Researcher: This site on an anthozoan acyl-CoA dehydrogenase family member 11 mixes greasy side chains with charges and polar loops. How can a nanobody cover the former without stranding the latter?

The target is: MDTSEVRAEHKFDRIALDKYLARHLRGYPSNSNENLVVRQYRHGQSNPTFYMRKGSQEFVMRKKPPGKLLRHAHQVEREFDFTEALHKVGFPVATPLHLCQDVSVVGTEFYIMEHVQV

The starting nanobody is: QVQLVETGGGLVQAGGSLRLSCAASGSTFSIDLMGWFRQAPGKEREFVATIPRKTDKTYYADSVKGRFTISRDNGKNMVYLQMHSLKPEDTAIYYCAAMVEISPRYGIYSMYWGQGTQVTVSS

This is the structural model for those sequences.
């Protein structure tokens, strides 16, 4: 209900992302027999937001949308920094885990946070 | 969508005071907290202060504790930053930010930013 298939305009290279996360995200399974599952949250219209699972590990990714955008719009690194600052002072946000500014991985900048369910 | 407009920046001498205001408009009922970041020339943006909509707990960066006070007026969707004992190192563009809860079940938020207001503290 809260998620759907990844929208056509937001598709990205899942193989590249899987290889990247195996190298950079602690606890991420490097087992090639498990597929990276990706679904898209129905909310988060400004920055696409994805539920992800590999084996028993669950994550959330928010990424900058594709295409040309207004300057300073959709800056995921600022969102990651804000979330990290909130986490450090004890505000209850999902734990920010990793920021990637290498656009060659999924086409745009993104960050990874812990998956939580309340 | 949420729009944020900052006011109150300006030039002030060291030791002086300024009060910044941020007005939120648009879909403001879903704002969960508002706050301030700042960015000095040649430096990375840094967190300054934040206040949730529904609690009286405030959060500050160590560099401004005791000198800055954040407050809110939920009826007007306003947040304020009262700055005292200003130092030259407080010189920056100050950005208002708002966090809107997208999915309460998963703790997923969207961030909105104002255009910023310049604060210049002369020695």
């Amino acid at each position: 209900m809260d998620t759907s298939e990844v929208r056509a305009e937001h598709k990205f290279d899942r193989i590249a992302l899987d290889k990247y996360l195996a190298r950079h995200l602690r606890g991420y399974p490097s087992n090639s027999n498990e597929n990276l599952v990706v679904r898209q949250y129905r909310h988060g219209q400004s920055n696409p937001t994805f539920y992800m699972r590999k084996g028993s590990q669950e994550f959330v990714m928010r990424k900058k949308p594709p295409g040309k955008l207004l300057r300073h719009a959709h800056q995921v690194e600022r969102e990651f920094d804000f979330t990290e600052a909130l986490h450090k002072v004890g505000f209850p946000v999902a734990t920010p885990l990793h920021l990637c500014q290498d656009v060659s991985v999924v086409g745009t900048e993104f960050y990874i946070m812990e998956h939580v369910q309340v | 969508q949420v729009q944020l407009v900052e006011t109150g920046g300006g030039l002030v001498q060291a030791g002086g005071s300024l009060r910044l205001s941020c007005a939120a408009s648009g879909s403001t009922f879903s704002i969960d907290l508002m706050g301030w970041f700042r960015q000095a020339p040649g430096k990375e943006r840094e967190f300054v202060a934040t206040i949730p909509r529904k609690t009286d707990k405030t959060y500050y960066a160590d560099s401004v504790k005791g000198r800055f006070t954040i407050s809110r007026d939920n009826g007007k969707n306003m947040v304020y930053l009262q700055m005292h004992s200003l130092k030259p190192e407080d010189t920056a563009i100050y950005y208002c930010a708002a966090m809107v809860e997208i999915s309460p079940r998963y703790g997923i938020y969207s961030m909105y930013w104002g255009q910023g207001t310049q604060v210049t503290v002369s020695s």

Modeller: The structures and binding effects here are a model's predictions, plausible but unmeasured. Numbering is sequential along each chain, without an antibody scheme. Each step alters the best binder so far, the parent sequence, and only a superior variant replaces it.

Researcher: What about Leu33 to Phe, Ile102 to Val and Tyr106 to Trp?

Modeller: On the target, Leu33 touches Leu86 and Phe91, Ile102 meets His43 and Gly44, and Tyr106 hydrogen-bonds to Asp2. The variant is level by the score and is set aside. Phe33 shifts to target Phe91 and Pro92, Val102 to Thr49 and Trp106 to Val116, apparently an even trade.

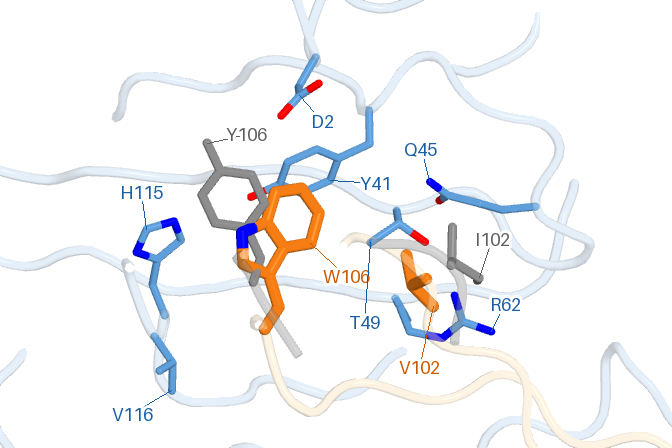
Tyr106 to Trp and Ile102 to Val near target Asp2, Thr49 and Val116, with old side chains gray, new ones orange and target residues blue. Only one of the repeated predictions is pictured each time, with dashes for its possible hydrogen bonds; the text goes by what most predictions agree on, which may be fewer bonds.

Researcher: And Pro104 to Phe with Ile108 to Trp?

Modeller: Pro104 grazes target Val118, while Ile108 rests against Tyr41, Thr49 and Val60. The score is essentially unchanged, so the parent sequence stays. Trp108 adds target Met113, but Phe104 finds no lasting partner and binder Tyr106 loses contacts, perhaps cancelling the gain.

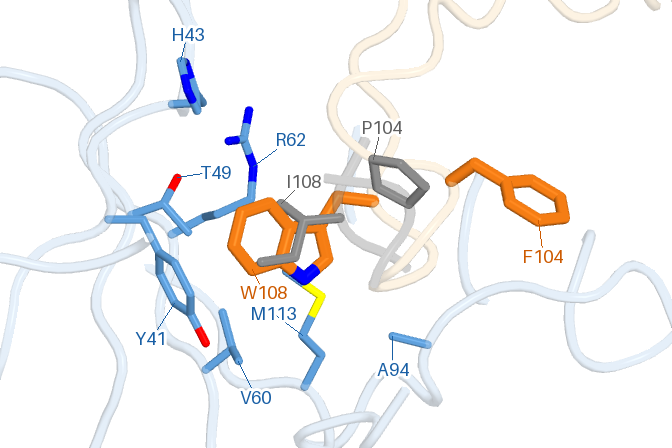
Ile108 to Trp and Pro104 to Phe, with target Tyr41, Thr49, Val60 and Met113.

Researcher: Pro52 in CDR2 touches target Phe91, and Met99 in CDR3 touches target Leu86. What of Pro52 to Arg with Met99 to Trp?

Modeller: That pair is far superior by the score and is carried forward. Both keep their partners, while the binder's framework gains contacts with target Phe82 and Val89. Tryptophan's broad ring may cover this hydrophobic patch better, but neither substitution can be credited alone.

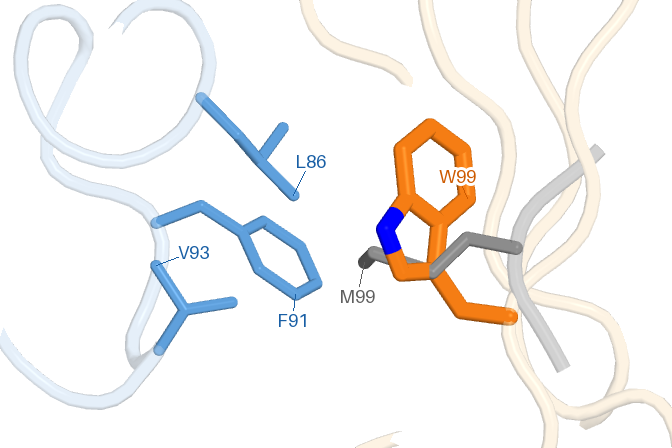
Met99 to Trp beside target Leu86, Phe91 and Val93.

Researcher: How do Glu101 to Asp and Tyr112 to Thr fare?

Modeller: Glu101 only brushes target His43, and Tyr112 skims Gly44 through Ser46. By the score, the result is far inferior. Neither replacement holds a contact, and binder Trp113 leaves target Arg78 and Glu79. The original residues may support CDR3's shape, since their own contacts explain little.

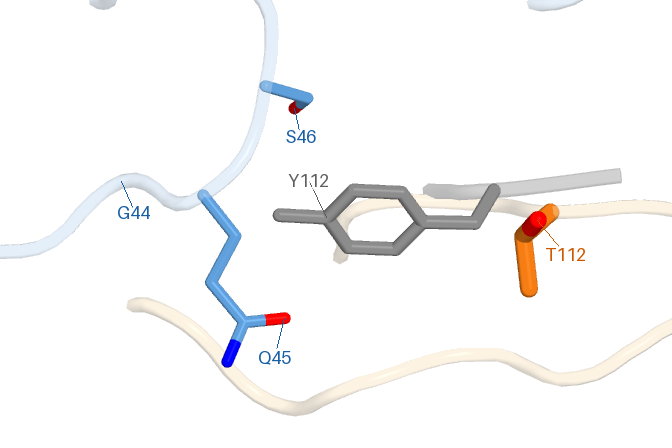
Tyr112 to Thr near target Gly44, Gln45 and Ser46.

Researcher: What about Leu33 to Ala in CDR1, with Met111 to Phe in CDR3?

Modeller: Leu33 touches target Phe91, and Met111 lies along the target helix at Glu79, Phe82 and Thr83. This is inferior by the score. Ala33 keeps its partner, and Phe111 trades Thr83 for Leu86. Binder Trp113 again loses helix contacts, which may contribute.

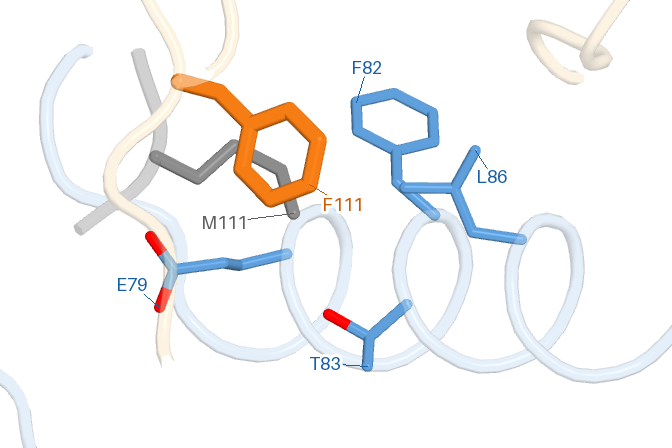
Met111 to Phe beside target Glu79, Phe82, Thr83 and Leu86.

Researcher: Suppose Met111 to Phe comes with Arg52 to Lys and Lys57 to Ser?

Modeller: Met111 has those same helix contacts, Arg52 touches target Phe91, and Lys57 has no stable partner. The combination proves far inferior by the score. Phe111 adds target Leu86 and a backbone hydrogen bond to Glu79, but neither Lys52 nor Ser57 engages. Arginine's flat guanidinium group may suit an aromatic neighbour better than lysine's amine does.

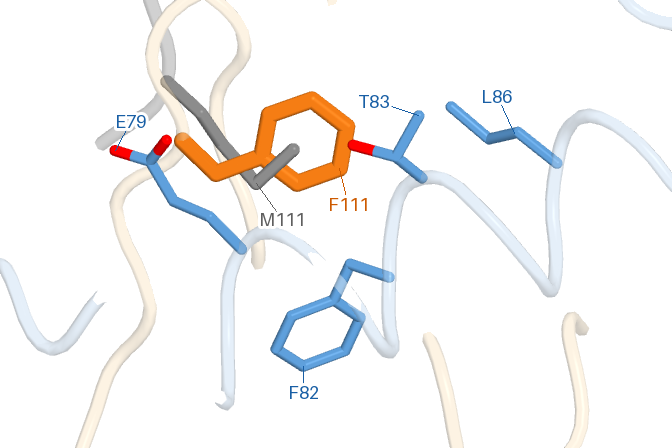
Met111 to Phe, with target Glu79, Phe82, Thr83 and Leu86.

Researcher: Ser110 in CDR3 scarcely reaches target Gln45 and Arg62. What does Ser110 to Asp do?

Modeller: It is superior by the score and joins the parent sequence. Asp110 forms a salt bridge with target Arg62 and hydrogen-bonds to Ser46 and the backbone of Gln45 and Ser46. This lone substitution earns the credit, probably because a carboxylate satisfies both a positive charge and the loop's hydrogen-bond donors.

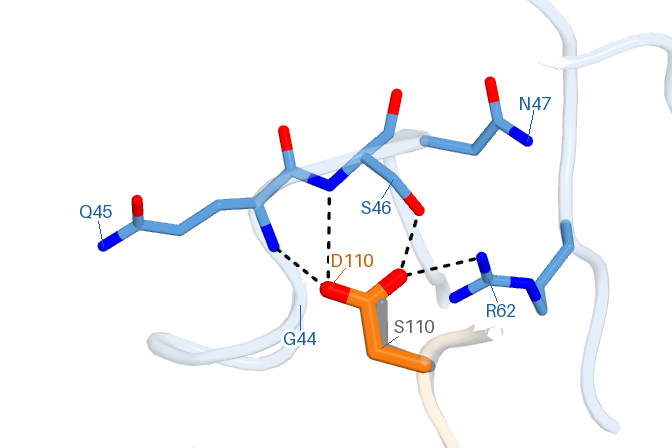
Ser110 to Asp among target Gly44, Gln45, Ser46 and Arg62.

Researcher: And Ser103 to Asp, Gly107 to Leu and Met111 to Phe?

Modeller: Ser103 grazes target Tyr41, Gly107 pairs backbones with Ala94, and Met111 touches Glu79 while its backbone bonds to Ser46. The variant is inferior by the score. Asp103 sits free, Leu107 meets target Val93, Val116 and Val118, and Phe111 meets Glu79 and Phe82. Both backbone bonds disappear, possibly outweighing the added packing.

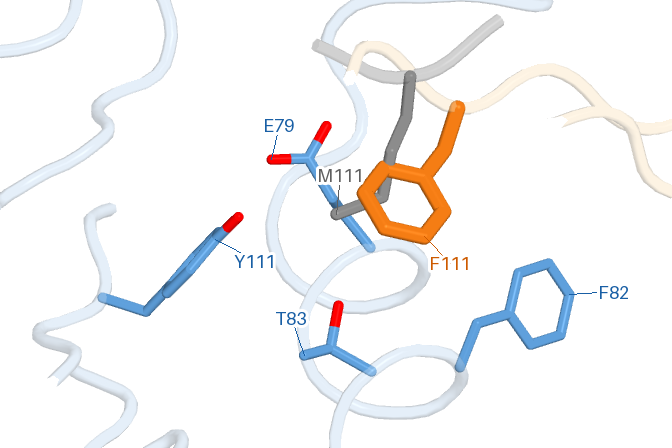
Met111 to Phe near target Glu79, Phe82 and Thr83.

Researcher: What about Leu33 to Ala, Glu101 to Ala and Met111 to Phe?

Modeller: Leu33 touches target Leu86 and Phe91, Glu101 has no firm partner, and Met111 still meets target Ser46 and Glu79. The trio comes out superior by the score, and all are kept. Ala33 retains target Phe91, Phe111 retains Glu79, and Ala101 stays free. Two of these were inferior together earlier, so losing the charge of Glu101, or having Asp110 present, may matter. The contacts do not settle it.

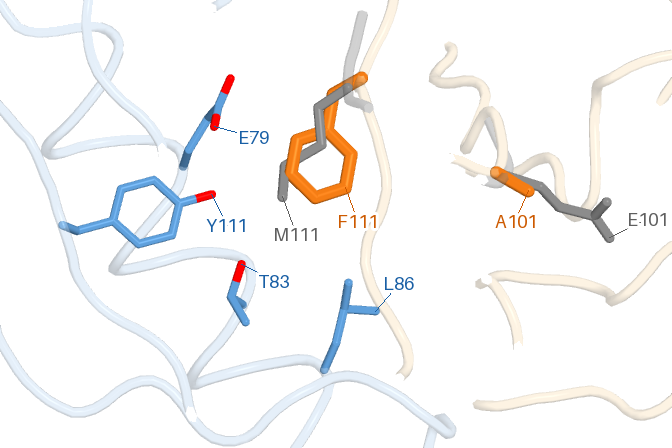
Met111 to Phe and Glu101 to Ala, with target Glu79, Thr83 and Leu86.

Researcher: Tyr106 now lies against target His115, Val116 and Gln117, and Phe111 against Glu79. What of Tyr106 to Gln with Phe111 to Ile?

Modeller: They are far inferior by the score. Gln106 bonds to the backbone of target Val116 but gives up Gln117, and Ile111 loses steady contact. Binder Arg105 also loses its backbone bond to target Val118. The rings may help seat CDR3.

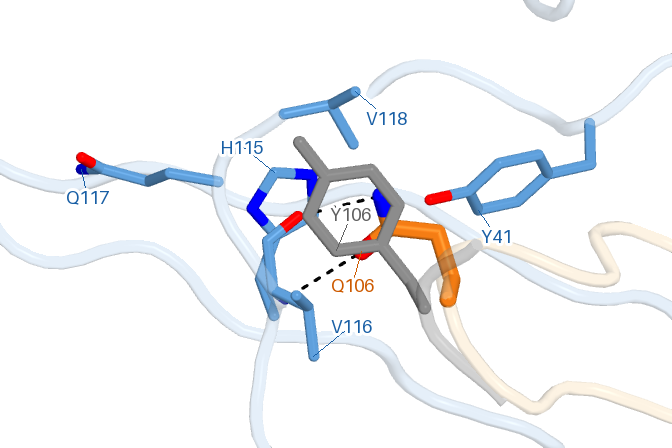
Tyr106 to Gln beside target His115 through Val118.

Researcher: And Tyr59 to Trp with Gly107 to Val?

Modeller: Tyr59 in CDR2 covers target Val89 through Phe91, and Gly107 bonds to Ala94. By the score, this pair is far inferior. Those contacts survive and both replacements add more, including target Pro92, yet binder Arg52 leaves target Phe91. Extra bulk may displace useful neighbours.

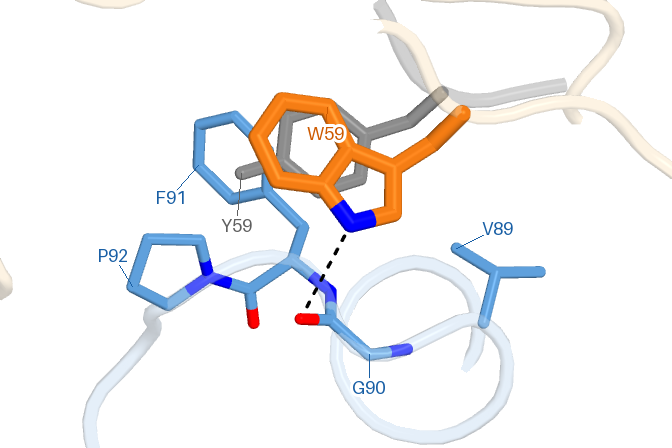
Tyr59 to Trp beside target Val89 through Pro92.

Researcher: What about Tyr59 to Phe with Tyr106 to Arg?

Modeller: The tyrosines cover target Val89 through Phe91 and His115 through Gln117, respectively. Their replacement is inferior by the score. Phe59 keeps the same partners, while Arg106 hydrogen-bonds to target His115 and the Val116 backbone. Binder Arg105 again loses its backbone bond, a possible cost.

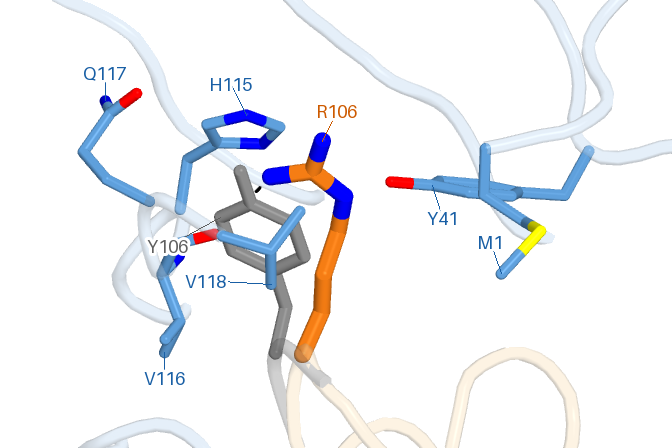
Tyr106 to Arg near target His115, Val116 and Val118.

Researcher: What if Tyr106 to Leu stands alone, against that same target stretch?

Modeller: Leucine is inferior by the score. It keeps target His115 and Val116 and pairs backbones with Ala94, but misses Gln117, while binder Ile108 leaves target Met113. Hydrophobicity alone seems insufficient, and tyrosine's reach and flat face probably help.

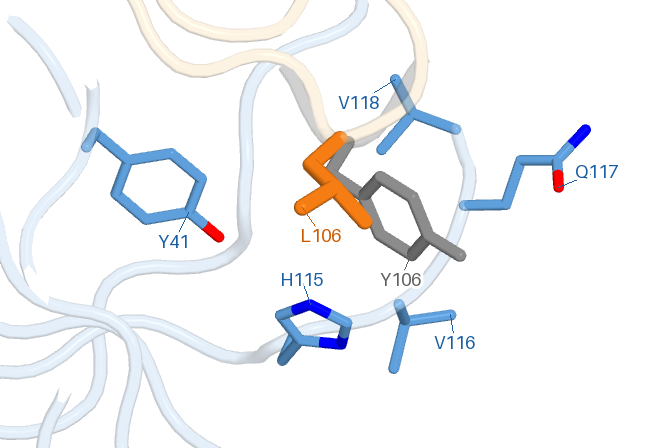
Tyr106 to Leu beside target His115, Val116 and Gln117.

Researcher: And Ser103 to Thr with Arg105 to Pro?

Modeller: Ser103 touches target Tyr41, and Arg105 pairs backbones with Val118. The outcome is inferior by the score. Thr103 disengages, and Pro105 moves onto target Tyr41, Thr49 and Val60 as binder Ile102 loses contacts there. Proline restricts the backbone and lacks an amide hydrogen, so it may reshape the loop.

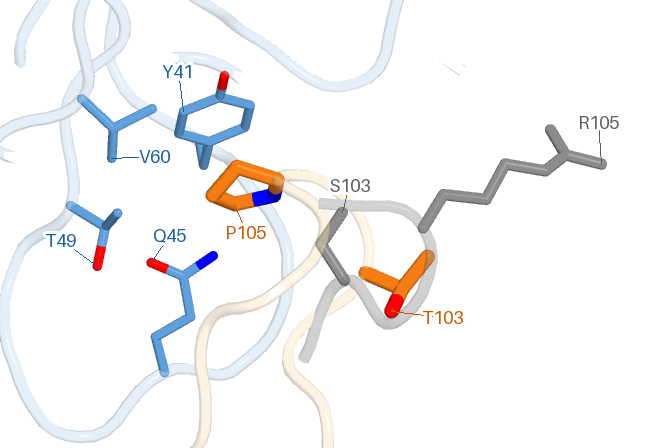
Arg105 to Pro and Ser103 to Thr near target Tyr41, Thr49 and Val60, with the old binder overlaid on the new pose.

Researcher: How about Tyr106 to Arg, Asp110 to Glu and Phe111 to Arg?

Modeller: Tyr106 covers target His115 through Gln117, Asp110 engages Ser46 and Arg62, and Phe111 touches Glu79. This set is inferior by the score. Arg106 bonds as before, Arg111 moves to target Phe82, and Glu110 keeps the Ser46 bonds but loses the salt bridge. Glutamate may be too long, though its effect is not isolated.

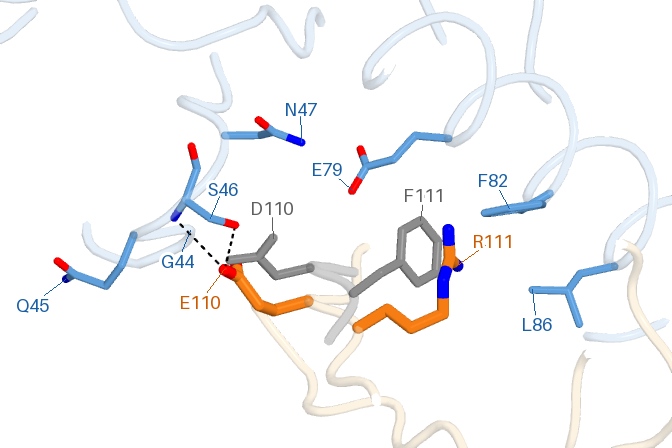
Asp110 to Glu and Phe111 to Arg near target Ser46, Glu79 and Phe82.

Researcher: Which design is best overall?

Modeller: The one carrying Ala33, Arg52, Trp99, Ala101, Asp110 and Phe111. It is far superior to the start by the score, with a confidently predicted interface.

Its sequence is: QVQLVETGGGLVQAGGSLRLSCAASGSTFSIDAMGWFRQAPGKEREFVATIRRKTDKTYYADSVKGRFTISRDNGKNMVYLQMHSLKPEDTAIYYCAAWVAISPRYGIYDFYWGQGTQVTVSS

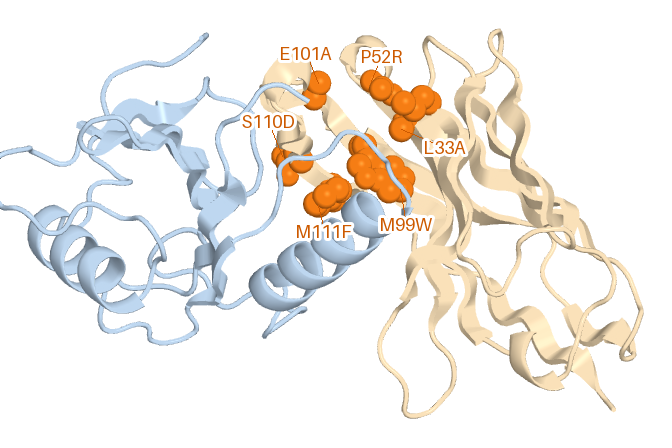
The final complex, with the target pale blue, the binder pale orange and side chains differing from the start as orange spheres.

Researcher: What does this target want from a binder?

Modeller: The predictions favor broad side chains over target Leu86 and Phe91, supplied by binder Arg52, Tyr59 and Trp99, with framework aromatics against target Phe82. Along CDR3, they favor hydrophobic Ile102 and Ile108 against the target's strands, and backbone bonds from Arg105 and Gly107. The clearest preferences are aspartate at 110, facing target Ser46 and Arg62, and tyrosine at 106. Binder Phe111 is favored only in combination with Ala33 and Ala101. Combined substitutions suggest avoiding bulk at 107, proline at 105 and a smaller residue at 112, and distrusting new contacts that displace existing ones.